Client: The target is an RES domain-containing protein from Mycobacteriales.

Target sequence: MEPIEVNAGGFYLRALRVDDRIDDTAATGEILGLTPERALARIDEFTRGWAEETELSWAVCAQTDVTCLAIITYDVGRDDLTLAASPAHAEPDEEFAGPFAAIERFVVATYRQDE

Starting nanobody: EVQLVESGGGLVQPGGSLRLSCAASGFTSYFGYRIGWVRRAPGKGEELVARIHLRLGYTSYADSVKGRFTISADISKNTAYLQMNSLRVEDTAVYYCARISPYIIGGNELFDYWGQGTLVTVSS

A model of the two together, with the target as the first chain:
């Protein structure tokens, strides 16, 4: 499937990417505790996850900023939704509650109530 | 409010079995939430020995307990179980039922609610 972008208050949720305008490698490495090489590979996996509808993923960004602050991941087969953040975000459950809830609503509407 | 109440601990001989129960209440949403069994032994850190997704039944185990421990759930009773077979002296610990948060900081899972723990002693 094509990636789905979501607005959530002061946040914008988009696919993770590496191109001439946006390079999420460093942020992905910091957030997930990965080397740059493994972070790049992980972003390729996220891209395949969207295409195959096996693992959906979002970079959580401020509305006017391309910086990835957190990563939301939904494992379709396991129905498992998580938000990862670096240790610089001491309370991600408060800071990113809006983005998490927005993706939760999307996932419920797409996979549990669209029948 | 979320509450977790463990039971089933006790004294058992090596090779014996015990079944732990974790009665959960106060969950307003099951989405993204899992239950884990965490054990603490003197001089050792915490170990997440098993986890289960209450709604979907997906499980995982620490290598130290694979093949010996089985986690299960009865959603009609909001209860998770840990069946512990072929117990060893090294399994002696306080076993805590904990809720696993969907929020991960620095690659580490968070446990946002804990039971009071139940002691399992394996000794002859």

Consultant: All structures and outcomes here are computed predictions, plausible but unconfirmed by measurement.

Client: Does binding rise after F31->L/Y103->I? The binder's F31, in CDR1, rests against target Y74, L81, E104, V107 and R112. Its Y103, in CDR3, meets target L83, P92, D93 and F100.

Consultant: No, predicted binding falls, and the starting design remains the baseline. The candidate has no reliable placement on the target. Smaller side chains may underfill these patches, but this pair alone cannot show which mutation matters.

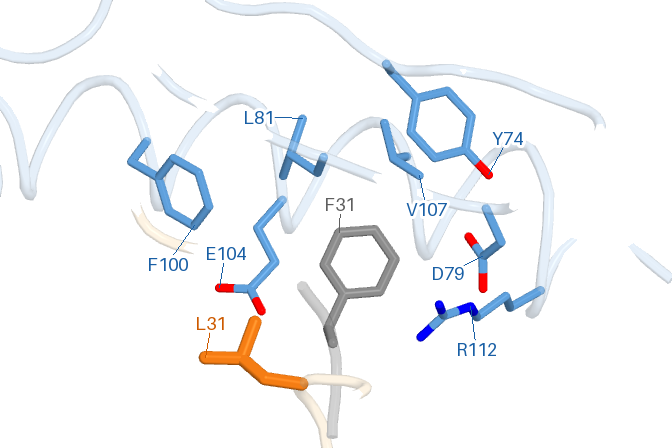
F31->L, overlaid on the earlier pose near target Y74, L81 and V107, with the old side chain gray, the new one orange and target residues blue. Throughout, dashed lines are the polar contacts of just the one model drawn; some don't hold up in repeat predictions, and the text doesn't count them.

Client: What is the net effect of I105->M? This CDR3 isoleucine lies against target P87 and P92.

Consultant: Essentially none is predicted, so the baseline stays. Methionine touches only P87, and binder R55 loses its salt bridge to target D79. A flexible hydrophobic side chain seems acceptable here.

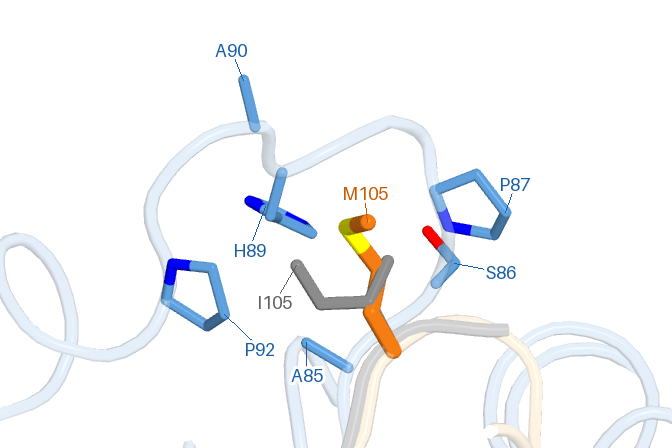
I105->M beside target P87 and P92.

Client: Does Y103->I alone gain or lose affinity? It again replaces the tyrosine touching target L83, P92, D93 and F100.

Consultant: Neither; predicted affinity is conserved, and the baseline stands. Isoleucine keeps all those contacts except F100, so the ring appears dispensable. That points to F31->L, alone or in combination, as the source of the earlier loss.

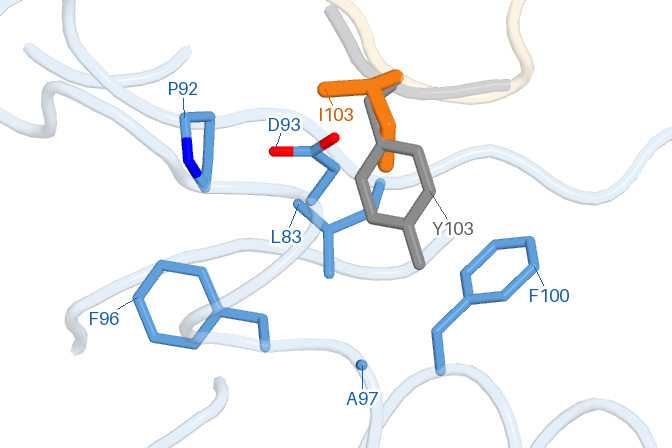
Y103->I among target L83, P92, D93 and F100.

Client: Does binding rise with Y103->M, at that same patch?

Consultant: No, it is predicted to fall, and no dependable pose emerges. Since isoleucine is tolerated, losing the ring is an unlikely explanation. Unbranched methionine may be too flexible to settle there.

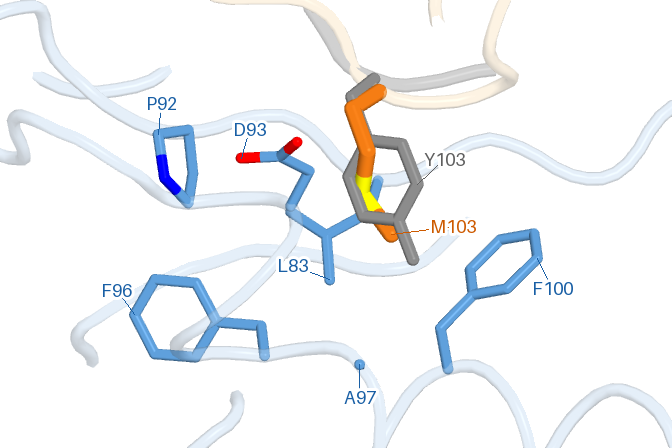
Y103->M with target L83, P92, D93 and F100.

Client: What is the net effect of I105->Y, replacing the isoleucine on target P87 and P92?

Consultant: A net loss in predicted binding, with the binder's position uncertain. Aromatic rings often stack well on proline, but this site may lack room for one, although it takes isoleucine or methionine.

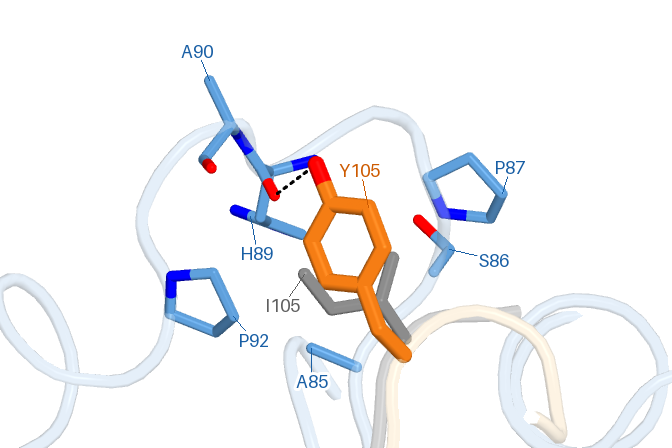
I105->Y near target P87, H89 and P92.

Client: Does P102->Y/Y103->W gain or lose affinity? In CDR3, P102 touches target F100 and makes a backbone hydrogen bond with target L83. Binder Y103 contacts both, plus target P92 and D93.

Consultant: It loses a great deal of predicted affinity and cannot be placed with confidence. Enlarging both neighbors may crowd the backbone pairing, though neither mutation can be blamed individually.

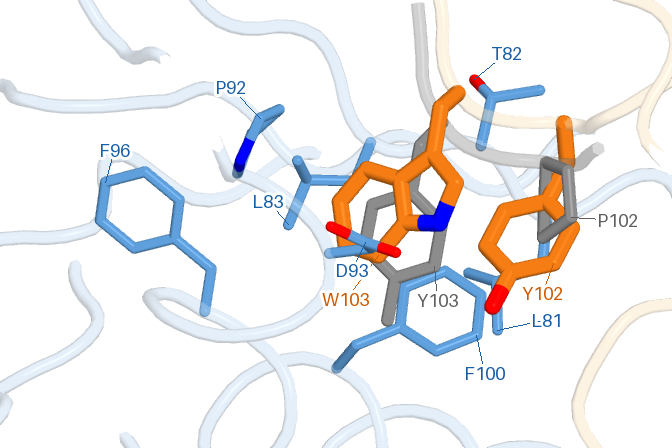
P102->Y/Y103->W with target L83, P92 and F100.

Client: Does binding rise after L56->S/Y103->L? L56, in CDR2, leans on target R78 and D79, while binder Y103 covers the patch around target L83 and P92.

Consultant: Yes, predicted binding rises greatly, and this candidate becomes the baseline. Serine lies against target R78 and hydrogen-bonds to its backbone, while leucine keeps target L83 and P92. Binder H53 gains contact with target D79 and D80, and binder R34 now packs against D80. Meanwhile, binder Y58 loses its hydrogen bond to target G77, and binder I105 leaves target P92.

A small polar residue plausibly suits the charged surface, and a branched hydrophobic one the nonpolar patch, but their contributions cannot be separated.

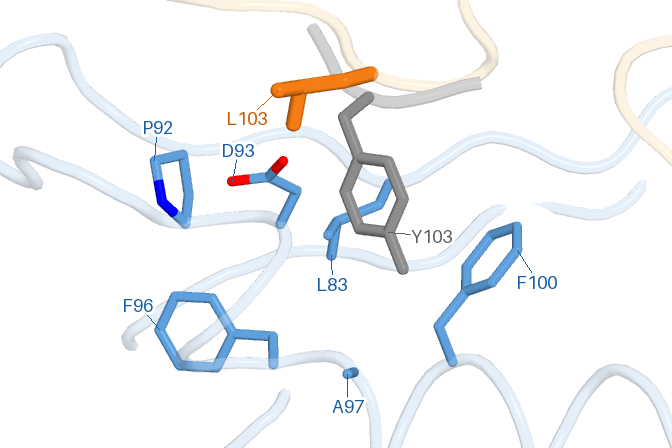
Y103->L beside target L83, P92, D93 and F100.

Client: What is the net effect of Y30->V/R55->E on that baseline? Y30, in CDR1, touches target V108 and R112. R55, in CDR2, forms salt bridges with target D79 and E115, while lying against the similarly charged R112.

Consultant: A net loss in modelled binding. Valine only grazes the target, and glutamate stays against R112 without either salt bridge. Binder R34 and H53 also lose contacts. An acid near the target's acids is a plausible cause, though this candidate does not isolate it.

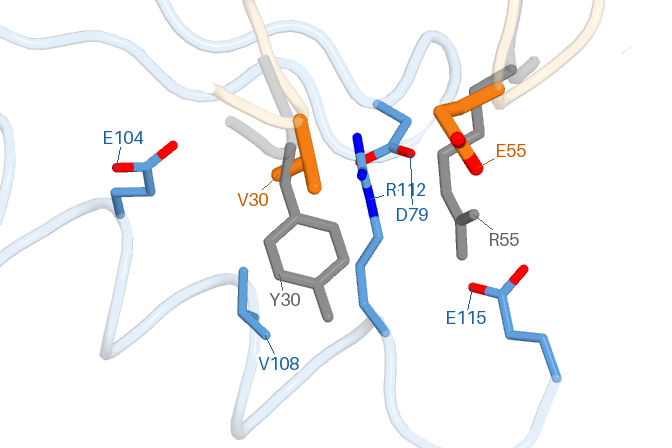
Y30->V/R55->E with target D79, V108, R112 and E115.

Client: Does Y30->S gain or lose affinity, replacing the ring that lies on target V108 and R112?

Consultant: Neither; computed affinity holds about level, and the baseline is unchanged. The ring's packing disappears, but serine's backbone hydrogen-bonds to R112. A large side chain seems unnecessary here.

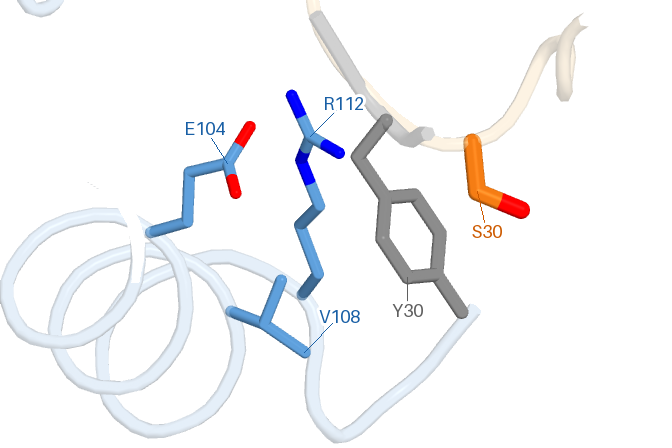
Y30->S near target E104, V108 and R112.

Client: Does binding rise after G106->F? This CDR3 glycine pairs its backbone with that of target A85.

Consultant: No, it is expected to fall. Phenylalanine keeps that bond, adds a backbone bond with target I31, and touches target E30, G33 and P87. These added contacts do not explain the loss. Possibly the loop needs a conformation that glycine adopts more easily.

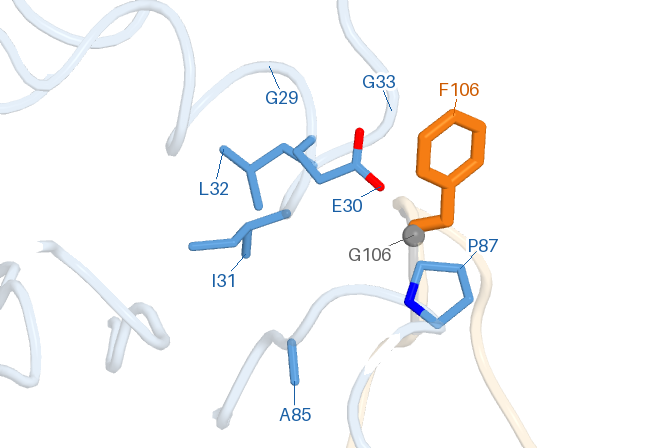
G106->F among target E30, I31, G33, A85 and P87.

Client: What is the net effect of Y58->W? This CDR2 tyrosine lies along target R78 and hydrogen-bonds to it.

Consultant: No net effect is predicted, so tyrosine stays. Tryptophan still rests on R78 without the hydrogen bond, and binder H53 loses its hold on target D79. An aromatic face against the arginine may be sufficient.

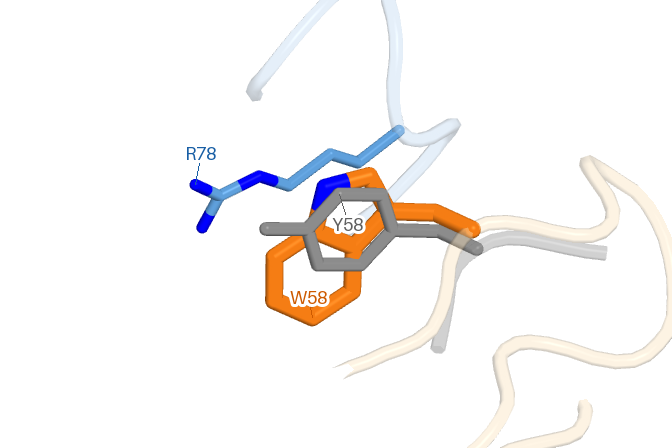
Y58->W beside target R78.

Client: Does the binder gain or lose affinity with Y30->E, where tyrosine meets target V108 and R112?

Consultant: Neither; affinity is about the same in the predictions, and the mutation is not kept. Glutamate touches V108 and makes both a salt bridge and a backbone hydrogen bond to R112. The cost of drawing those charges out of water may offset their attraction.

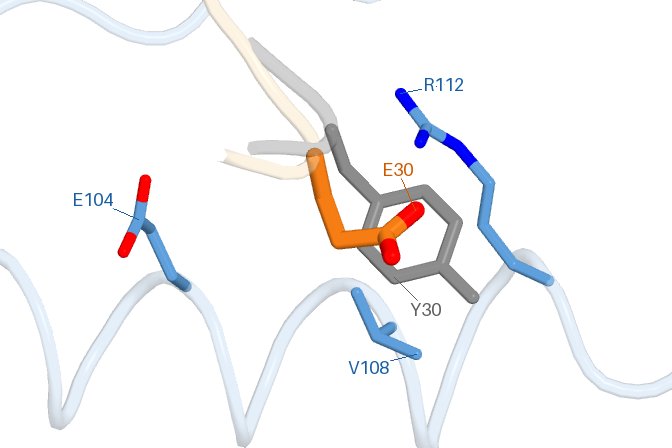
Binder Y30->E with target E104, V108 and R112.

Client: Does binding rise with G107->V? This CDR3 glycine only brushes target I31, L32 and G33.

Consultant: No, predicted binding falls sharply. Valine makes faint contact with L32 and G33, and binder R34 stops packing against target D80. Such modest changes hardly explain so large a drop. Valine's restricted backbone may be unable to follow the turn that glycine allows.

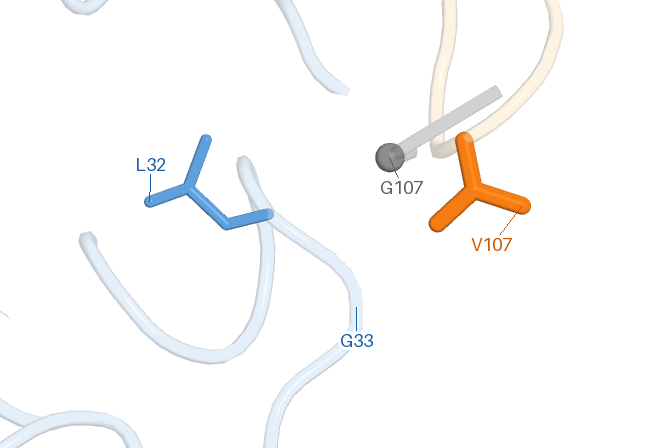
G107->V next to target L32 and G33.

Client: What is the net effect of I104->D/G107->D? In CDR3, I104 sits on target T82 and A84 and pairs its backbone with target L83 and A85. Binder G107 skims target I31 through G33.

Consultant: A large net loss in predicted binding, with no trustworthy pose. Aspartate could put a charge where isoleucine covers the target's strand, and removing the glycine could distort the loop. Either or both may be responsible.

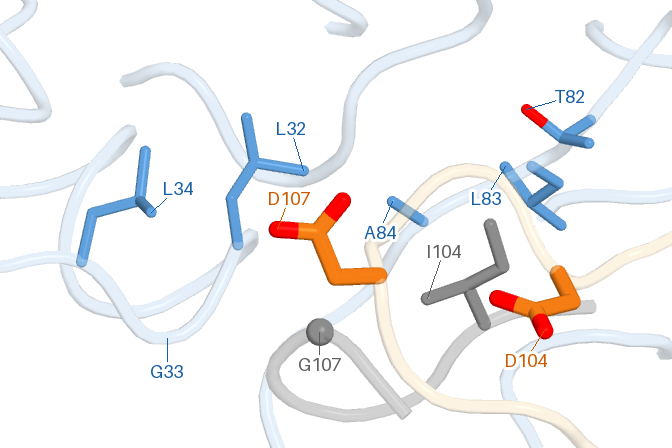
I104->D/G107->D, overlaid on the earlier pose near target L32, G33, T82 and A84.

Client: Does P102->R/G107->W gain or lose affinity? Binder P102 bonds to the backbone of target L83 and touches target F100, while the glycine lies lightly against target I31 through G33.

Consultant: It loses heavily in predicted affinity, and its placement is unresolved. Proline and glycine both shape loops, so bulky replacements may deform CDR3. Since another replacement of binder G107 is costly alone, this says little about the proline itself.

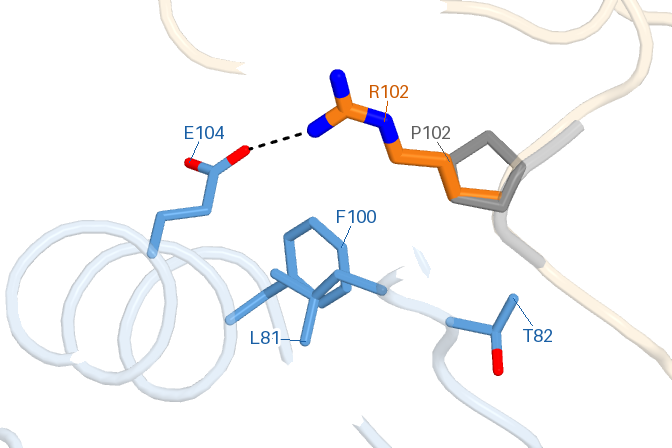
P102->R near target L81, T82, F100 and E104.

Client: Does binding rise after S56->Y? The binder's serine nestles against target R78 and hydrogen-bonds to its backbone.

Consultant: No, computed binding falls steeply, leaving no credible pose. Tyrosine also has a hydroxyl, but probably holds it too far out to make the same bond. A preference for small size would also fit the gain when leucine gives way to serine in the earlier pair.

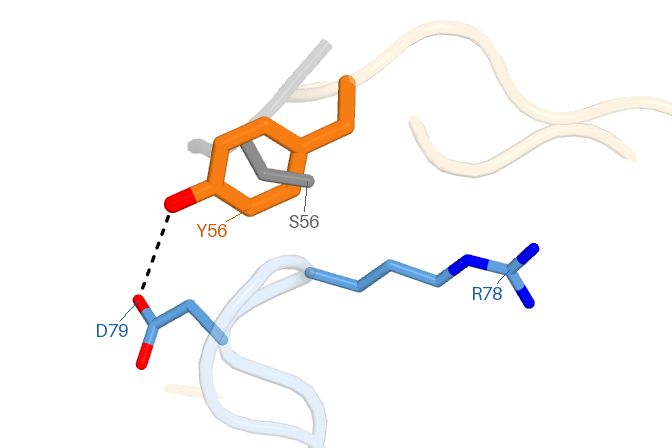
S56->Y beside target R78 and D79.

Client: What is the net effect of Y30->P, replacing the tyrosine against target V108 and R112?

Consultant: A net gain in predicted binding, making this the new baseline. Proline touches V108, and its backbone accepts a hydrogen bond from R112. Binder F31 now reaches V108 too, although binder P102 loses contact with target F100. Serine and glutamate make the backbone bond without any gain, so the benefit may come from proline stiffening CDR1 and positioning the neighboring phenylalanine.

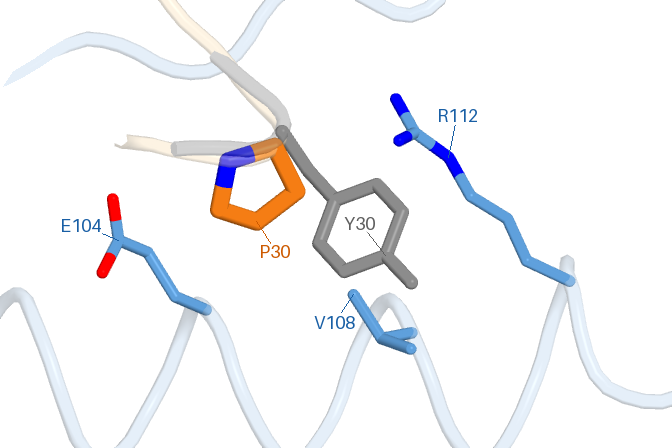
Y30->P with target E104, V108 and R112.

Client: Does H53->N gain or lose affinity? This CDR2 histidine touches target D79 and D80 and hydrogen-bonds to the backbone of D79.

Consultant: It gains predicted affinity and is carried forward as the baseline. Asparagine keeps that bond and adds hydrogen bonds to target D80 and the backbone of target R78. Its compact amide probably matches these polar groups better than the histidine ring does.

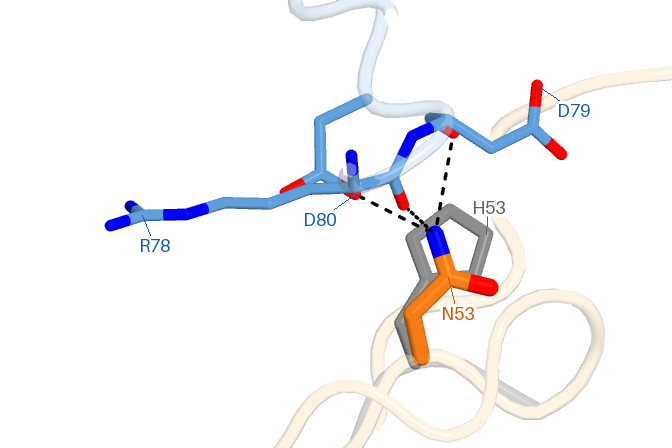
H53->N beside target R78, D79 and D80.

Client: Does binding rise after F31->N? The binder's phenylalanine now sits among target Y74, L81, E104, V107, V108 and R112.

Consultant: No, it is predicted to fall, so phenylalanine stays. Asparagine touches target L81 and F100 and bonds to the L81 backbone, but gives up the ring's other contacts. Binder R55 gains a salt bridge to target D114, while binder P30, R34 and G107 lose their bonds to target R112, D80 and I31, respectively. A small amide probably underfills this largely hydrophobic pocket, consistent with the loss in the candidate containing F31->L.

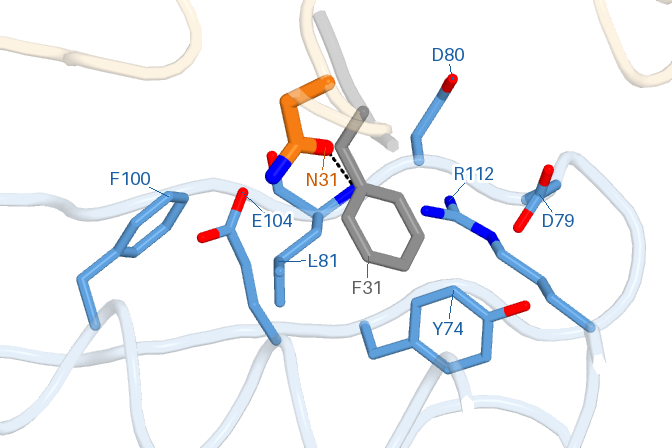
F31->N among target Y74, L81, F100, E104 and R112.

Client: Which design is best overall?

Consultant: The one carrying Y30->P/H53->N/L56->S/Y103->L. It is predicted to bind far better than the starting design, and its interface is modelled with confidence.

Its sequence: EVQLVESGGGLVQPGGSLRLSCAASGFTSPFGYRIGWVRRAPGKGEELVARINLRSGYTSYADSVKGRFTISADISKNTAYLQMNSLRVEDTAVYYCARISPLIIGGNELFDYWGQGTLVTVSS

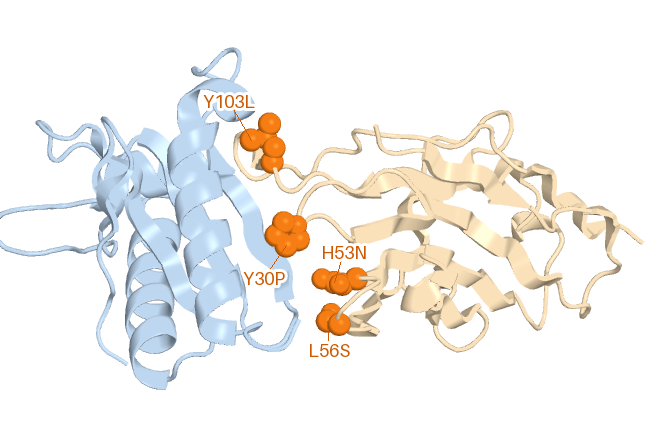
The whole final complex, with the target pale blue, the binder pale orange and side chains that differ from the start as orange spheres.

Client: What does this target want from a binder?

Consultant: The predictions favor a CDR3 that pairs its backbone with target L83 and A85 through binder P102, I104 and G106. They favor a branched hydrophobic residue such as leucine at binder position 103, with tyrosine tolerated, and isoleucine or methionine at 105. Glycine is preferred at 106 and especially 107.

In CDR1, they favor phenylalanine at 31, filling the pocket around target Y74, L81 and V107, with proline before it. Facing target R78, D79 and D80, they favor polar binder residues: asparagine at 53 and serine at 56 for hydrogen bonds, and arginines at 34 and 55 for salt bridges, alongside an aromatic ring at 58.

They argue against replacing either of those glycines, shrinking the binder's F31, or using methionine at 103 or tyrosine at 56 or 105. Acids at binder positions 55 and 104 and bulky residues at 102 also look unfavorable, though that evidence comes only from paired mutations.